Side-chain changes in a minibinder modelled against a protochlorophyllide reductase subunit B-like domain

The binder covers a largely helical surface of the target, where nonpolar side chains and a proline-containing loop are bordered by charged residues. The target is a light-independent protochlorophyllide reductase subunit B-like C-terminal domain-containing protein from Alicyclobacillaceae, and the sequence shown may be one domain of it.

Target sequence: MNYTDQSKQLLDELLSPIPFFARPMAKKMIEKQIFAEAQQAGHETVTEEDVLRGYIIAGAKKEADRDRIKKFLTEKGYDLSKYEDLLA

Starting binder, 91 residues: SETEEERLTRLANRAADKHQDPFLKIIDGEELSEEEKRESKEDLKNVLRGLAYFKRRGDFFAGLVFDNMRDNIKENMGDMGEVIDLIDELE

Predicted structure:
Amino acid sequence: MNYTDQSKQLLDELLSPIPFFARPMAKKMIEKQIFAEAQQAGHETVTEEDVLRGYIIAGAKKEADRDRIKKFLTEKGYDLSKYEDLLA
Amino acid sequence: SETEEERLTRLANRAADKHQDPFLKIIDGEELSEEEKRESKEDLKNVLRGLAYFKRRGDFFAGLVFDNMRDNIKENMGDMGEVIDLIDELE
């Protein structure tokens, strides 16, 4: 499954705070969710929306992690209003 | 002098650079071969120390990776007693 230039750049930005040694492992876990989101949405290519949804699902599996990922994405300037179903 | 963060990161980076495929197999829930276990054991411990350090500092993906590796190691590689003892110590 292919990324657009914009969705690949977004994924790279979301991975950048992760310690370098951990990025390949984290990327593998996150991409599993990203591809699931793209497939459920019927997308032939991964959109920025698919990336954000997959990242949130992967990173917010536990309730304690939801507050941390909310803080992170808010500090990066993302509008989280349309992801309330994932971050509740 | 080198800080704890710098040392743990350096050792974890070296380990990951050397053994990337075994660590990705663990993430996938695969069992390592006996040769992979022997050759990667000390470097796996260094990756786990690095992950635990960043997990304690609030890095949620380091924590997510740590938890996944812990669960898969305990499920699939119960014979790696030194690694399991380290995981229990780090938690």

The binder's first helix runs along target F21, P24, M25, K28 and M29, and its second meets P19 and F21. Its third spans a broader patch that includes target I18, M29, I30, Y55, A58 and I69. All structures and binding effects here are computed, not measured. Each variant is built from, and compared with, the best design so far, called the working design.

Variant 1. A to V at position 12, applied to the starting binder, is predicted to yield a much looser binder. Both residues rest against target F21 from the first helix, but with valine the neighbouring binder N13 loses its hydrogen bond to the F21 backbone. The branched side chain may hold the helix too far from the target, and a new contact between binder D59 and target P19 does not compensate. A12 stays.

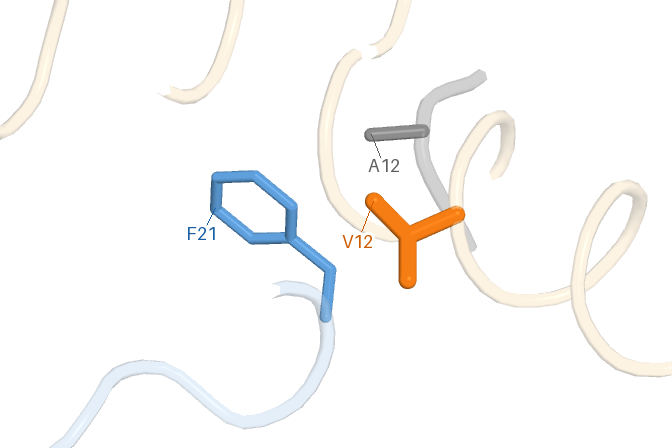
A to V at position 12 beside target F21, with the old binder laid onto the new pose, the old side chain in gray, the new in orange and the target residue in blue. In every panel, a dashed line is a polar contact in that particular model; only those that persist from model to model count as bonds in the text.

Variant 2. The variant with L to K at position 51, modelled in complex with the target, is seemingly a weaker binder. Leucine in the second helix lies against target F21, whereas lysine finds no lasting partner. Although binder N13 and D59 gain contacts with target F20 and P19, respectively, a charged side chain is probably a poor substitute for nonpolar cover of the ring. L51 is retained.

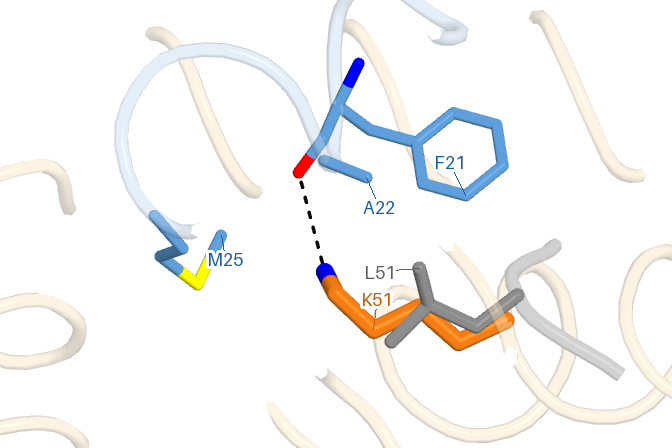
L to K at position 51, with target F21, A22 and M25.

Variant 3. Predicted binding under D to S at position 28 is preserved. The first-helix aspartate forms a salt bridge with target K28, which serine only grazes, while binder D59 gains contact with target P19. The ion pair may contribute little, as is common where water competes for the charges. The change is not carried forward.

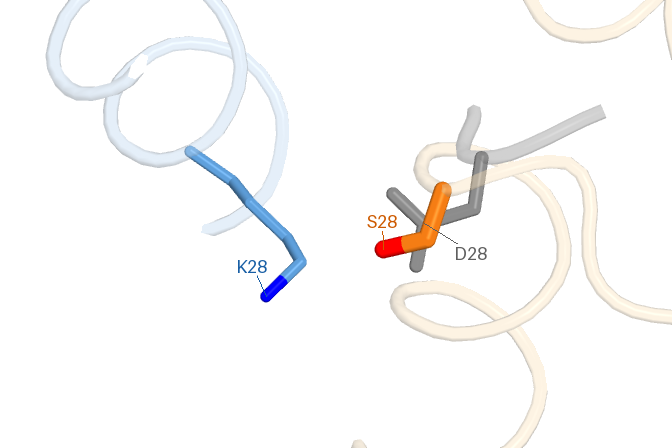
D to S at position 28, next to target K28.

Variant 4. G to Y at position 50 and L to I at position 64, applied together, are predicted to yield a far looser binder. In the working design, G50 in the second helix just brushes target F21, and L64 in the third contacts target M29 and A58. The variant cannot be placed reliably on the target, so its contacts offer no explanation. Tyrosine may crowd F21, but neither change is tested alone. Both are discarded.

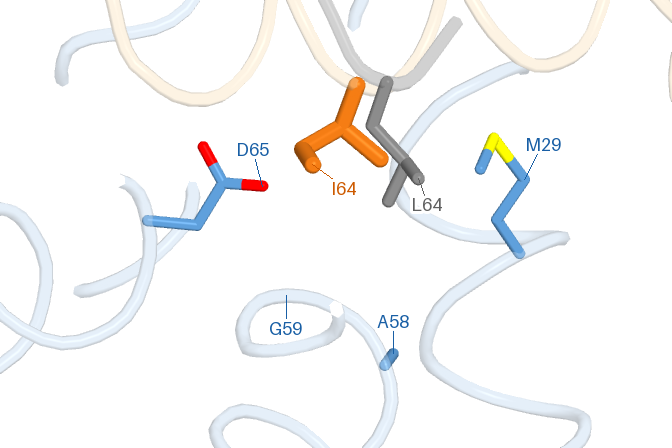
L to I at position 64, with target M29, A58, G59 and D65.

Variant 5. With L to F at position 64, the modelled variant is seemingly no different as a binder. Phenylalanine keeps leucine's contacts with target M29 and A58 and extends to K61. The site appears to have room for a ring without rewarding the extra surface, and L64 remains.

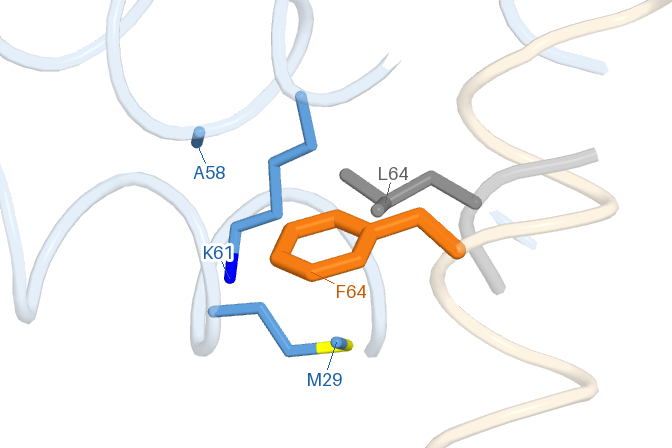
L to F at position 64, among target M29, A58 and K61.

Variant 6. Computed binding under F to W at position 54 is essentially unchanged. Either aromatic residue reaches from the second helix to target P19 and F21, and binder F61 picks up a contact with target A26. Phenylalanine probably already supplies the flat nonpolar face that suits these rings. The working design keeps F54.

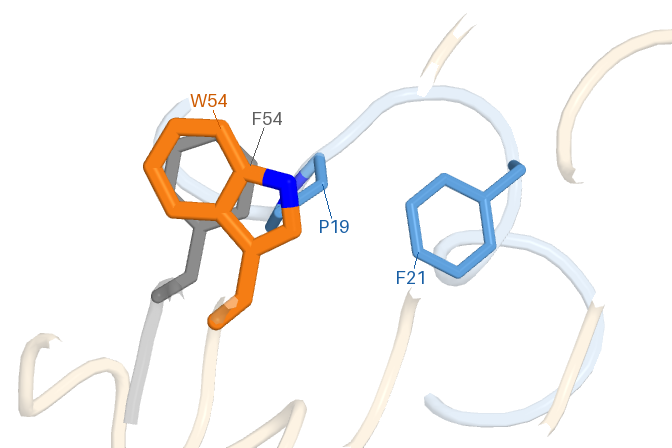
F to W at position 54, against target P19 and F21.

Variant 7. L to Y at position 64 and D to W at position 67 are predicted to yield a binder equivalent to the working design. Like phenylalanine, Y64 adds target K61 to the contacts with M29 and A58. A turn further along, W67 gives up aspartate's salt bridge and only skims target K62, while binder Q20 loses touch with target P24. These effects may be small or may cancel. Neither change is adopted.

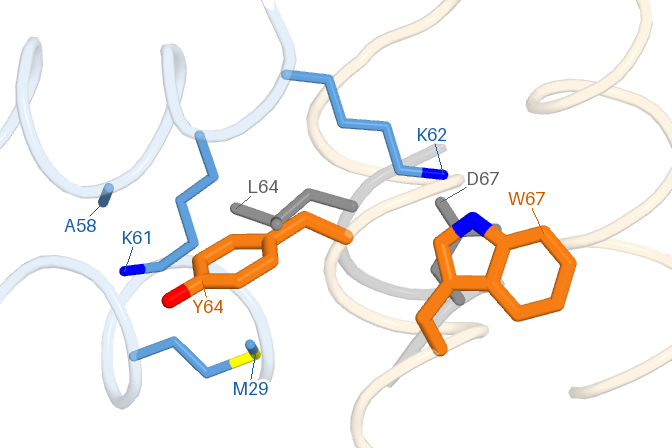
L to Y at position 64 and D to W at position 67, with target M29, A58, K61 and K62.

Variant 8. The variant with Q to E at position 20, modelled on the target, is seemingly a stronger binder. Glutamine in the first helix sits against target P24, whereas glutamate hardly reaches it, so direct contacts do not explain the gain. Longer-range attraction to target lysines such as K28 is one possibility. E20 enters the working design.

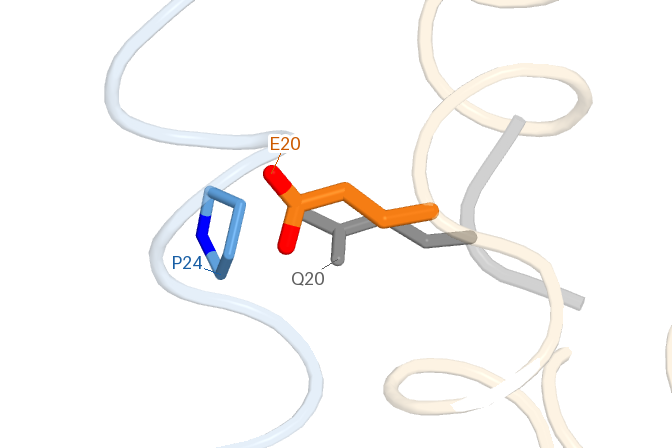
Q to E at position 20, near target P24.

Variant 9. Predicted binding under N to S at position 68 is maintained. Both small polar residues meet target M29 from the third helix, and the starting binder's salt bridge between its D67 and target K62 reappears. The amide seems unnecessary for this contact. N68 is left in place.

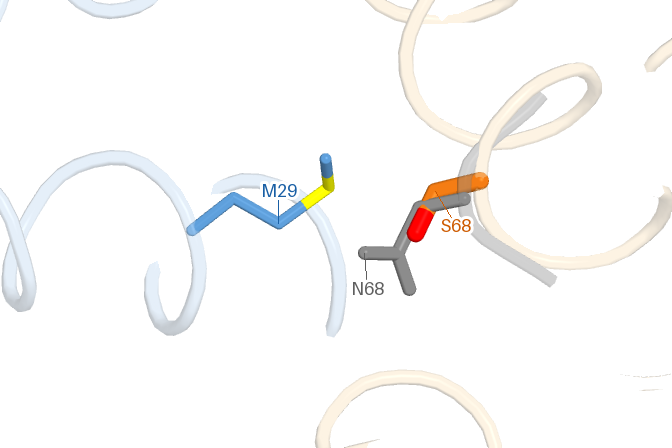
N to S at position 68, beside target M29.

Variant 10. A to L at position 16, applied to the working design, is expected to yield a comparable binder. Alanine in the first helix touches target F21, and leucine spans both F21 and P24. There is apparently space for a larger nonpolar group here, though the added reach brings no clear benefit. The change is set aside.

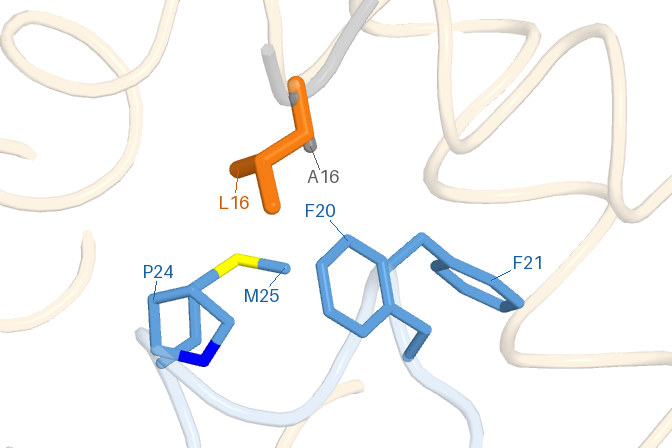
A to L at position 16, with target F20, F21, P24 and M25.

Variant 11. With G to Y at position 58, the modelled binder seems neither stronger nor weaker. This loop glycine forms a hydrogen bond to target R68 through its backbone, while tyrosine lies against the same arginine instead. One interaction plausibly replaces another of similar value. G58 stays.

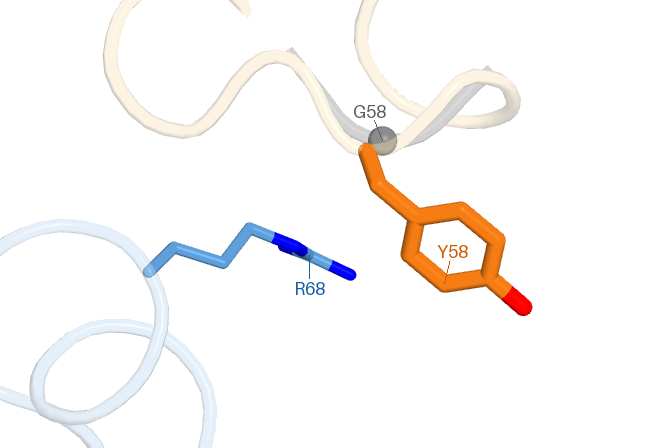
G to Y at position 58, alongside target R68.

Variant 12. Predicted binding under F to W at position 61 is improved. In the working design, this third-helix phenylalanine sits among target I18, I30, Y55 and G59. Tryptophan keeps those neighbours, reaches A58 and forms a hydrogen bond to Y55. The larger indole probably fills the mostly nonpolar pocket more completely, and its NH offers a donor that phenylalanine lacks. W61 is carried forward with E20.

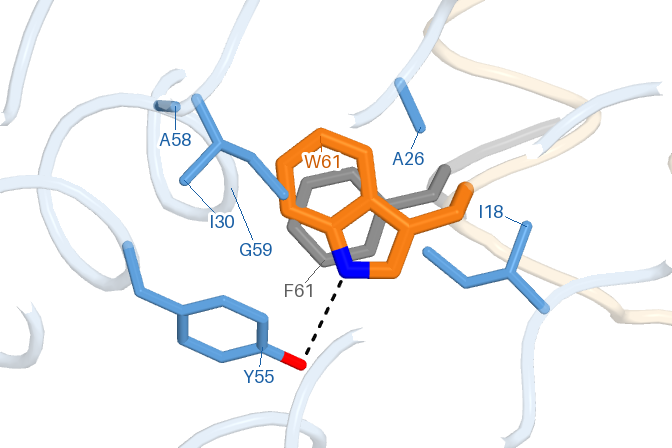
F to W at position 61, among target I18, A26, I30, Y55, A58 and G59.

Variant 13. I to Y at position 27, applied to this binder, is predicted to yield a much looser complex. Isoleucine in the first helix fits against target M25, K28 and M29. Tyrosine retains the methionines but loses K28, and binder V47 parts from target M25, although binder N13 gains target F20. The long, rigid ring may disturb the fit around M25. I27 is retained.

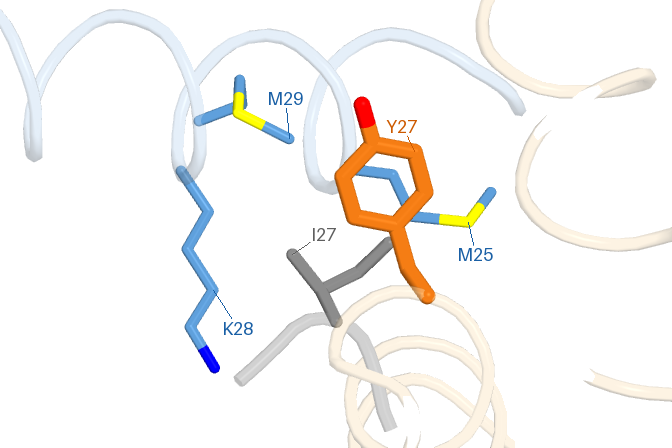
I to Y at position 27, with target M25, K28 and M29.

Variant 14. The variant with L to R at position 51 and L to G at position 64 is, as modelled, a far weaker binder. Arginine keeps little of leucine's contact with target F21. Glycine loses the contact that L64 now makes with target G59 and only grazes M29 and D65. Binder V47 also leaves target M25, while binder D28 gains a salt bridge to target K32. Charge at position 51 recalls variant 2, and glycine may loosen the third helix, but their contributions cannot be separated. Both leucines remain.

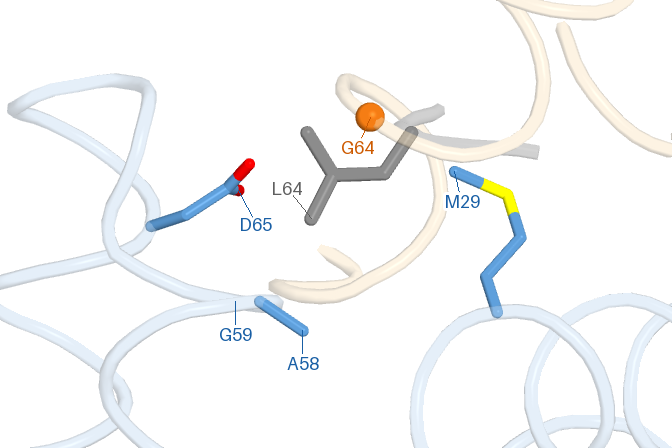
L to G at position 64, with target M29, A58, G59 and D65.

Variant 15. Computed binding under W to V at position 61 is severely impaired. Valine touches only target I18, giving up I30, Y55, A58 and G59 along with the hydrogen bond, and binder D59 loses target P19. The short side chain presumably leaves the pocket largely empty, consistent with the predicted order of tryptophan, then phenylalanine, then valine. W61 stays.

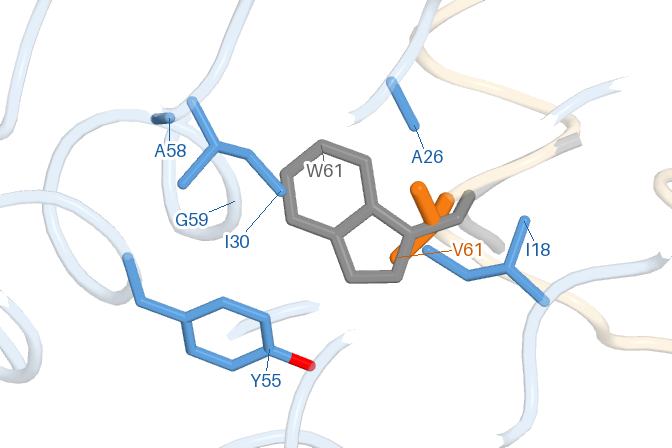
W to V at position 61, with target I18, A26, I30, Y55, A58 and G59.

Variant 16. A to V at position 16 and F to L at position 60, applied together, are predicted to yield a tighter binder. V16 adds target M25 to alanine's contact with F21. In the third helix, L60 keeps target I69 and exchanges R68 for D65. Binder E20 settles against target P24, while binder V47 and M69 lose target M25. The helices may seat better overall, but the gain cannot be assigned to either change alone. Both join the working design.

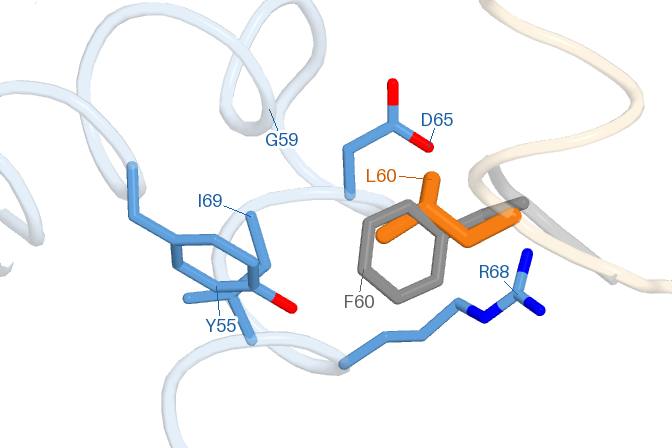
F to L at position 60, with target Y55, G59, D65, R68 and I69.

Variant 17. With P to A at position 22 and N to T at position 68, the modelled variant is seemingly no different as a binder. Neither residue at position 22, in the first helix, consistently engages the target, and T68 meets target M29 as asparagine does. Binder F23 gains target M25 and binder V47 gains target F21, while binder V65 loses target M29. As with serine, position 68 appears tolerant. Neither change is kept.

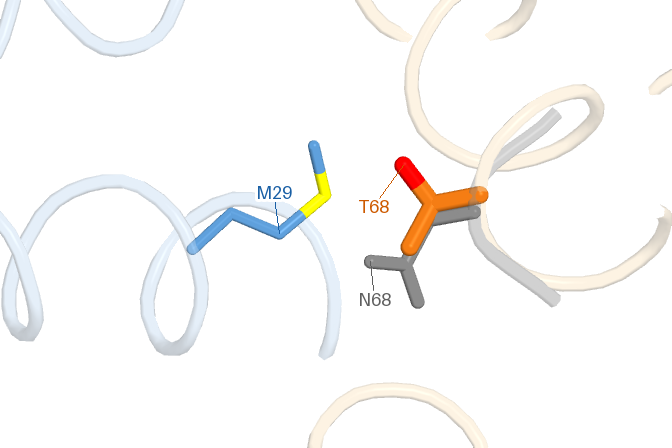
N to T at position 68, next to target M29.

The best design overall is variant 16, which is predicted to bind far better than the starting binder. It carries A to V at position 16, Q to E at position 20, F to L at position 60 and F to W at position 61.

Final sequence: SETEEERLTRLANRAVDKHEDPFLKIIDGEELSEEEKRESKEDLKNVLRGLAYFKRRGDLWAGLVFDNMRDNIKENMGDMGEVIDLIDELE

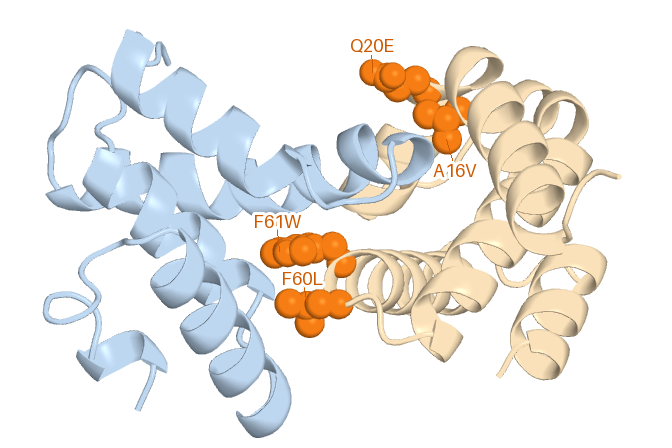
The whole final complex, with the target in pale blue, the binder in pale orange and the side chains that differ from the start as orange spheres.

The predictions favor a binder that fits closely over the target's nonpolar patches. The pocket lined by target I18, I30, Y55, A58 and G59 is best served by tryptophan at binder position 61, which offers both bulk and a hydrogen bond. Around target F21, they favor a small A12, a nonpolar L51 and an aromatic residue at position 54, with binder N13 bonded to the target backbone. Over target M25 and M29, they prefer isoleucine to tyrosine at position 27. Glutamate at position 20 and the pairing of V16 with L60 add further predicted strength.

Binder positions 22, 28, 58, 67 and 68 tolerate the replacements tried, and position 64 accepts leucine or an aromatic ring, so an added contact or a lost salt bridge is by itself a poor guide. The predictions argue against extra bulk at positions 12 and 27, positive charge at 51 and a small side chain at 61. They also disfavor Y50 with I64 and R51 with G64, each tested only as a pair.